# Minibinder variants against a Bacteroidota alkylhydroperoxidase

The target is an alkylhydroperoxidase from Bacteroidota.

Target sequence: MEKRISIHNLEPKAYKALIGLEEYLSNTDISLTLKQLIKIRSSQINNCAFCINMHTKEALANGETQRRIFLLSAWREALDFYTDQEKVVIEMTEEITLIHQHGLRSETYQKALKVFNENQIAQIIMAIITINTWNRIAVSTHKPIVD

Starting binder sequence: MTYEEVAEEQRAKGYKAEKYNEDEDGNSFALIAEDKDGSAILFWFFKDELAGEAKVASVFEAKSIANYL

Folding the sequences together gives this model.
């Protein structure tokens, strides 16, 4: 795979802005378990190997199971493995990552209102946007998997 | 500020401060300053200069952010 630029090296102020988003997300009400499902599912859809590797290792370190990670890409066939909140978050992650298809569908938004308050929905949307930003950086620059 | 200046400042405040994720050339790395309650401050250094900082809920999250750098 061809070697590409490092945006961090060329445009460090861009990374300063991205760190600000991470600071915001660190201090939201959304659980680490939910954030990790968001990160993994978005990274799968965007084919970001760097992000899949990093966030699956992080999820396992936080108590996530290999089985739930392996089933995540087929979660609609494995509903008993996820809570109601997790299922809504995964569905939102898919629709917002694949924004060009249907956007966030009204049905999904209404399901979200049943299990989250409006501030939490905003936080979930911002978490999904943030991982999609990292996915795009990593894929576009061919960020290598590191040990 | 330099890494040593920031590290001394954080240790003087009682934080446990450790270098994290230094690249092979020493040009990019983080300093993670952990408070007793488990919260952390991530400082990020590029070419011997402090490039940014973030207050986060845990060392775990500080390391996660630093791994993108």
């Amino acid at each position: 795979m061809e070697k590409r630029i490092s945006i961090h090296n060329l445009e460090p102020k861009a990374y300063k802005a991205l760190i600000g988003l991470e600071e915001y997300l660190s201090n939201t009400d959304i659980s680490l378990t939910l954030k990790q499902l968001i990160k993994i599912r978005s990274s799968q859809i965007n084919n970001c190997a760097f992000c899949i590797n990093m966030h699956t290792k992080e999820a396992l370190a936080n108590g996530e199971t290999q089985r739930r990670i392996f089933l995540l890409s087929a979660w609609r066939e494995a509903l008993d493995f996820y809570t109601d909140q997790e299922k809504v978050v995964i569905e939102m992650t898919e629709e917002i990552t694949l924004i060009h298809q249907h956007g966030l569908r009204s049905e999904t938004y209404q399901k979200a209102l049943k299990v989250f308050n409006e501030n939490q929905i905003a936080q979930i949307i911002m978490a999904i946007i943030t991982i999609n930003t990292w996915n795009r950086i990593a894929v576009s620059t061919h960020k290598p998997i590191v040990d | 500020m330099t890494y040593e200046e920031v590290a001394e400042e954080q240790r003087a405040k009682g934080y446990k401060a450790e270098k994290y994720n230094e690249d092979e050339d020493g040009n990019s790395f983080a300093l993670i300053a952990e408070d007793k309650d488990g919260s952390a401050i991530l400082f990020w250094f590029f070419k011997d200069e402090l490039a940014g900082e973030a207050k986060v809920a845990s060392v775990f999250e500080a390391k996660s952010i630093a791994n993108y750098l």

All structures and binding outcomes here are predictions from modelling, not measurements.

## 1. E61L

Q: What does E61L do in the binder's second helix?

A: It is predicted to impair binding, so E61 stays. The glutamate rests against target S26, hydrogen-bonds to it and forms a salt bridge with target K35. Leucine only grazes target E22 and S26. Hydrogen bonds appear elsewhere, but this polar patch seems to need a polar partner.

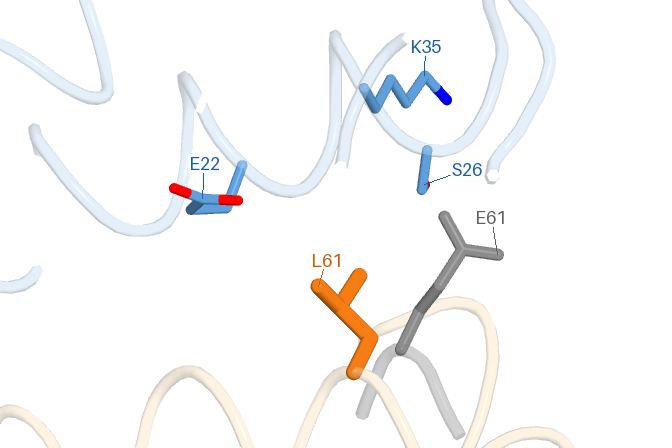
E61L is shown with the old side chain in gray, the new one in orange and target E22, S26 and K35 in blue. These views use one predicted model apiece and draw its polar contacts as dashes; a bond that most other predictions lack is treated as absent in the text.

## 2. F46D

Q: How does F46D, in the binder's third strand, fare?

A: The modelled interface is about as good as before, and F46 is retained. Its ring lies against target H8 and N9, whereas aspartate finds no lasting contact. That packing apparently contributes little.

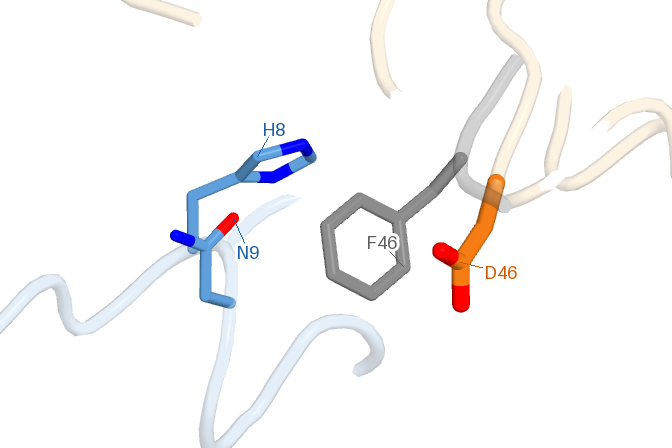
F46D is shown beside target H8 and N9.

## 3. A57K

Q: What happens with A57K in a binder loop?

A: The modelled interface improves, making this the best design so far. Lysine keeps alanine's backbone hydrogen bond to target S26, packs against target S26 and N27, and hydrogen-bonds to the backbone of target T28. Its long chain and amino tip probably supply reach that alanine lacks.

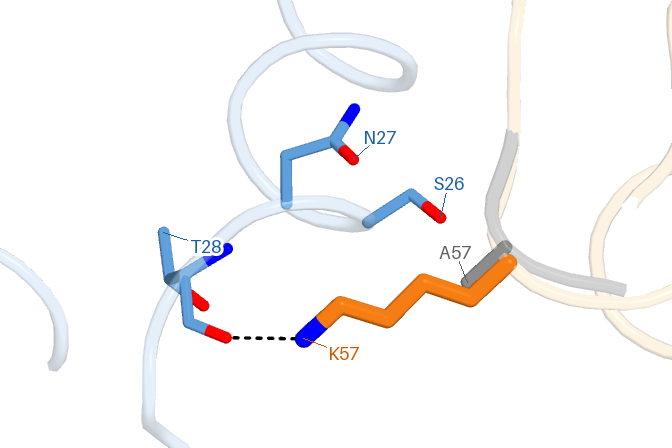
A57K appears with target S26, N27 and T28.

## 4. S28Q

Q: Does S28Q, in the binder's second strand, change the prediction?

A: The calculation disfavors it, and S28 stays. Serine just brushes target H8, while glutamine packs against it and hydrogen-bonds to both H8 and N9. However, binder L69 loses its backbone hydrogen bond to H8, so the new bonds may displace a more useful one.

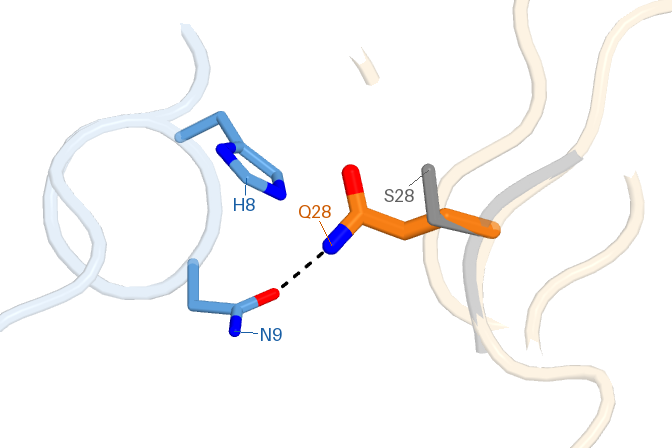
S28Q is drawn with target H8 and N9.

## 5. G52A

Q: What comes of adding a methyl group to the binder's fourth strand with G52A?

A: The mutation is expected to help, and it joins A57K in the best design so far. Glycine hardly reaches target K16, whereas alanine sits against target K16 and I19. The methyl plausibly fills a small gap beside their hydrocarbon portions, and alanine also tends to suit a strand better than glycine.

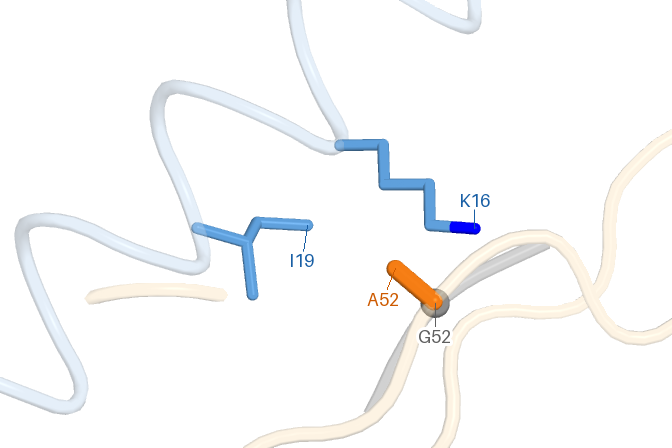
G52A is shown next to target K16 and I19.

## 6. W44T

Q: How does the binder's third strand respond to W44T?

A: The modelled interface deteriorates, so W44 remains. Tryptophan spans target H8, P12, Y15 and I19, while threonine reaches only I19. The loss of that broad cover probably outweighs the hydrogen bonds gained elsewhere.

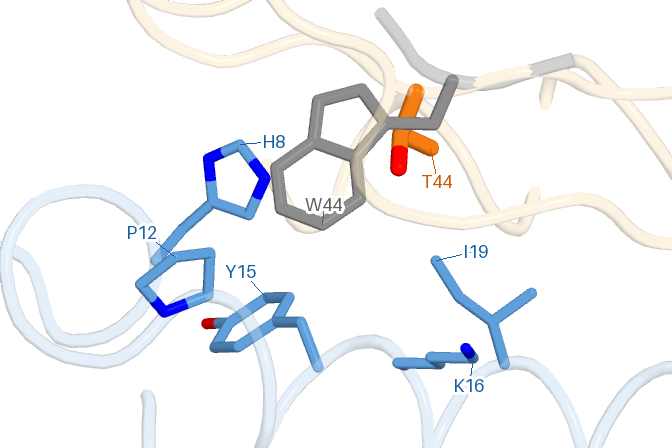
W44T appears among target H8, P12, Y15, K16 and I19.

## 7. L69I

Q: What is the effect of L69I at the binder's C-terminus?

A: It is predicted to improve binding and is carried forward with G52A/A57K. Isoleucine preserves the backbone hydrogen bond to target H8 and the contact with target Y15, and it adds packing against H8. Binder I65 also settles onto target I19. Branching nearer the backbone may fit this surface more closely.

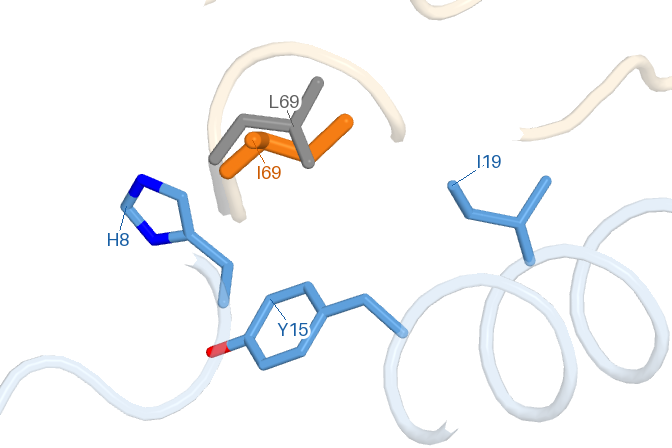
L69I is drawn with target H8, Y15 and I19.

## 8. A52F

Q: What follows when A52F puts a ring on the binder's fourth strand?

A: The calculation strongly disfavors this variant, and A52 is kept. Phenylalanine meets the same target residues as alanine, K16 and I19, but binder W44 loses contact with target Y15 and I19. The ring likely crowds the tryptophan out of place.

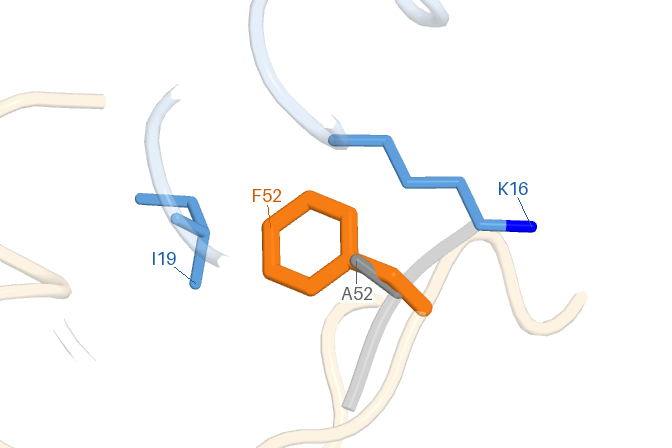
A52F is shown beside target K16 and I19.

## 9. E61D

Q: Does shortening the acidic side chain with E61D matter in the binder's second helix?

A: Predicted binding is essentially unchanged, so E61 stays. Aspartate keeps the hydrogen bond and packing with target S26 but gives up the salt bridge to target K35. Taken with E61L, this suggests that engaging S26 matters more than the salt bridge.

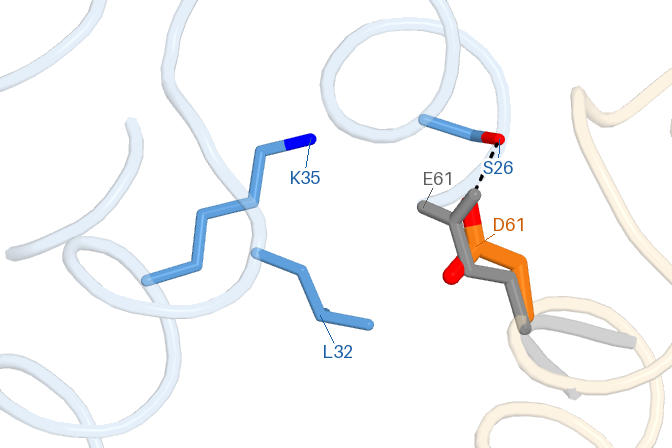
E61D appears with target S26, L32 and K35.

## 10. Y68M

Q: How does Y68M, near the end of the binder's second helix, compare?

A: It comes out about level in the calculation and is not adopted. Tyrosine contacts target F50, M54, H55 and W134 and hydrogen-bonds to H55. Methionine retains only M54 and W134, while binder I69 gains contact with target I19. Nonpolar packing against M54 and W134 may be most of what this position needs.

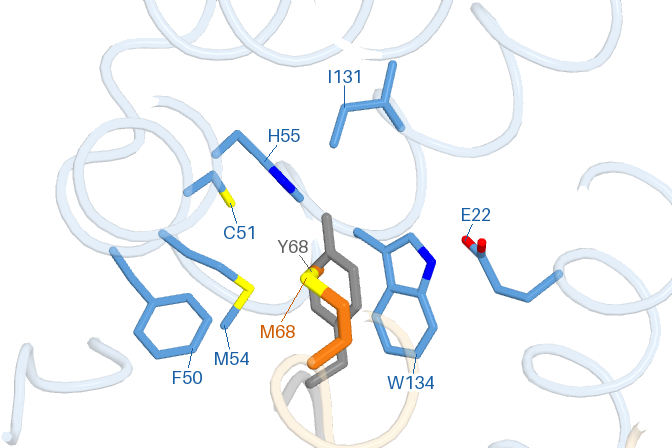
Y68M is drawn among target E22, F50, C51, M54, H55, I131 and W134.

## 11. A54Y

Q: What does A54Y do in the binder's fourth strand?

A: The modelled interface deteriorates sharply, and A54 remains. Alanine touches target E23; tyrosine also reaches target I19 and G20 and hydrogen-bonds to the backbone of target K16. Although other contacts form too, binder W44 and A52 both lose their packing on I19. Tyrosine seems to take space that these neighbors use better.

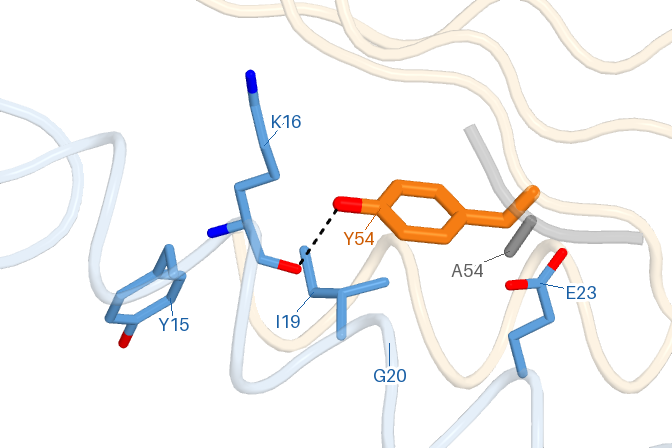
A54Y is shown with target Y15, K16, I19, G20 and E23.

## 12. N67G

Q: What happens when N67G removes a side chain from the binder's second helix?

A: The mutation is expected to hurt and is set aside. Asparagine leans on target M54, whereas glycine only skims target F50 and M54. Binder I69 also stops packing against target H8. Besides losing contact, flexible glycine may loosen the end of the helix.

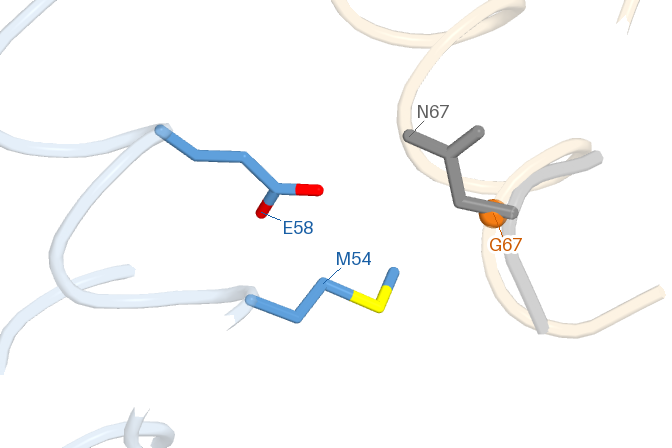
N67G appears beside target M54 and E58.

## 13. W44Y

Q: How does W44Y, an exchange of aromatic residues in the binder's third strand, turn out?

A: It is predicted to impair binding severely, so W44 stays. Tyrosine holds on to target Y15 and I19 but misses H8 and P12, and binder I65 loses contact with target I19. An aromatic ring alone appears insufficient without tryptophan's breadth.

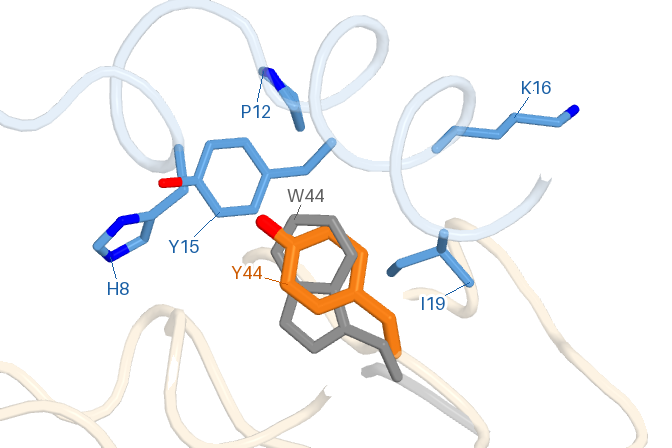
W44Y is drawn with target H8, P12, Y15, K16 and I19.

## 14. A51D

Q: What results from adding a negative charge to the binder's fourth strand with A51D?

A: The variant is heavily disfavored by the calculation, and A51 is kept. Alanine lies at the fringe of target K16, and aspartate makes only glancing contact with target P12, K13 and K16, without a salt bridge. Binder I65 loses its packing on target I19, and binder I69 its backbone hydrogen bond to target H8. Those losses may contribute, but the local contacts do not explain so large a drop.

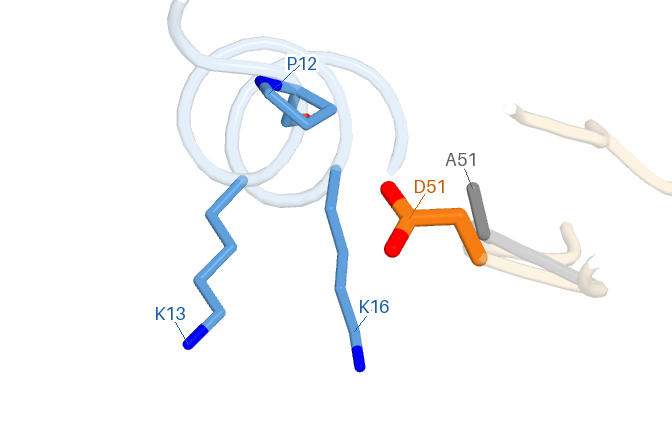
A51D is shown near target P12, K13 and K16.

## 15. A52L

Q: Where does A52L, in the binder's fourth strand, stand against the best design so far?

A: It is expected to hurt a great deal, so A52 remains. Like alanine, leucine contacts target K16 and I19, but binder W44 trades its contact with I19 for one with K16. As with A52F, the likely cause is too much bulk in a space suited to a methyl group.

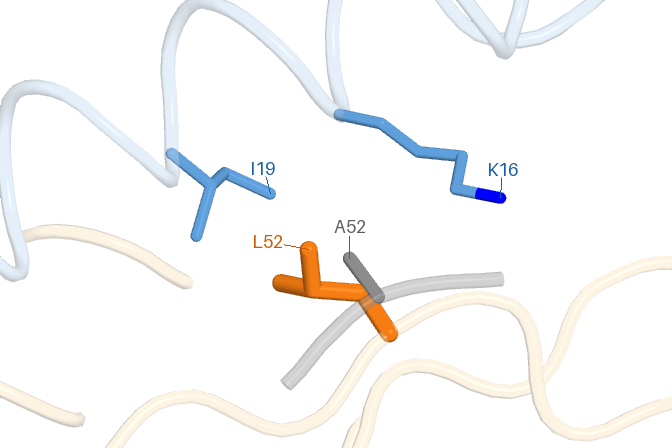
A52L appears with target K16 and I19.

## 16. W44L

Q: What does W44L bring to the binder's third strand?

A: The modelled interface deteriorates greatly, and W44 is retained. Leucine keeps target I19 but loses H8, P12 and Y15. Binder S28 gains hydrogen bonds to target H8 and N9, while binder I65 leaves target I19 and binder I69 loses its backbone bond to H8. Every replacement tried for W44 gives up its packing on H8 and P12, which suggests that the full span matters.

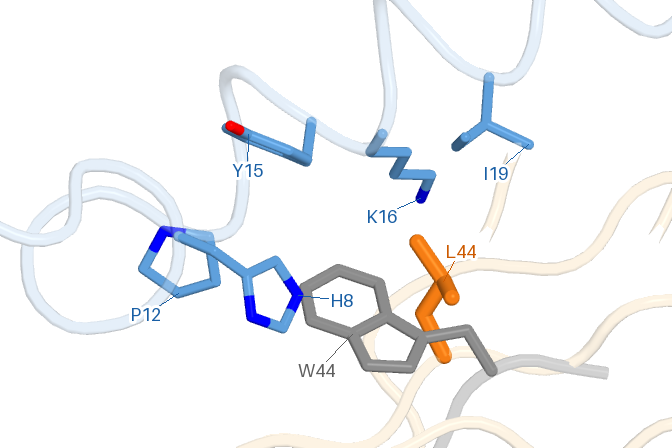
W44L is drawn among target H8, P12, Y15, K16 and I19.

## The final design and what the target wants

The best design overall carries G52A/A57K/L69I. Its interface is modelled with confidence, and its predicted binding is far better than that of the starting design.

Final binder sequence: MTYEEVAEEQRAKGYKAEKYNEDEDGNSFALIAEDKDGSAILFWFFKDELAAEAKVKSVFEAKSIANYI

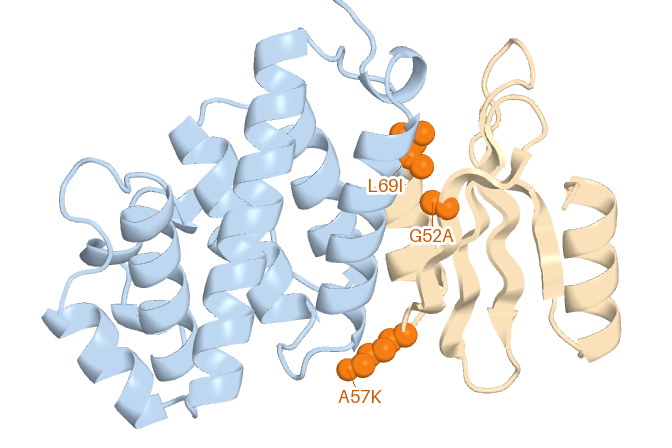
The final complex has the target in pale blue and the binder in pale orange, with side chains that differ from the start as orange spheres.

Along the target's helical surface from H8 to I19, the predictions favor closely fitted nonpolar packing from the binder: a broad tryptophan at 44, alanine at 52 and isoleucine at 69, with I65 also resting on target I19.

Around target S26 to T28, they favor hydrogen-bonding partners, namely lysine at binder position 57 and either glutamate or aspartate at 61. Against target M54 and W134, tyrosine and methionine serve about equally at binder position 68.

The calculations argue against smaller residues at binder position 44, bulk at 52 or 54, aspartate at 51, glutamine at 28, leucine at 61 and glycine at 67. Added contacts seem to pay off when they preserve the packing of binder W44 and the backbone hydrogen bond from binder position 69 to target H8.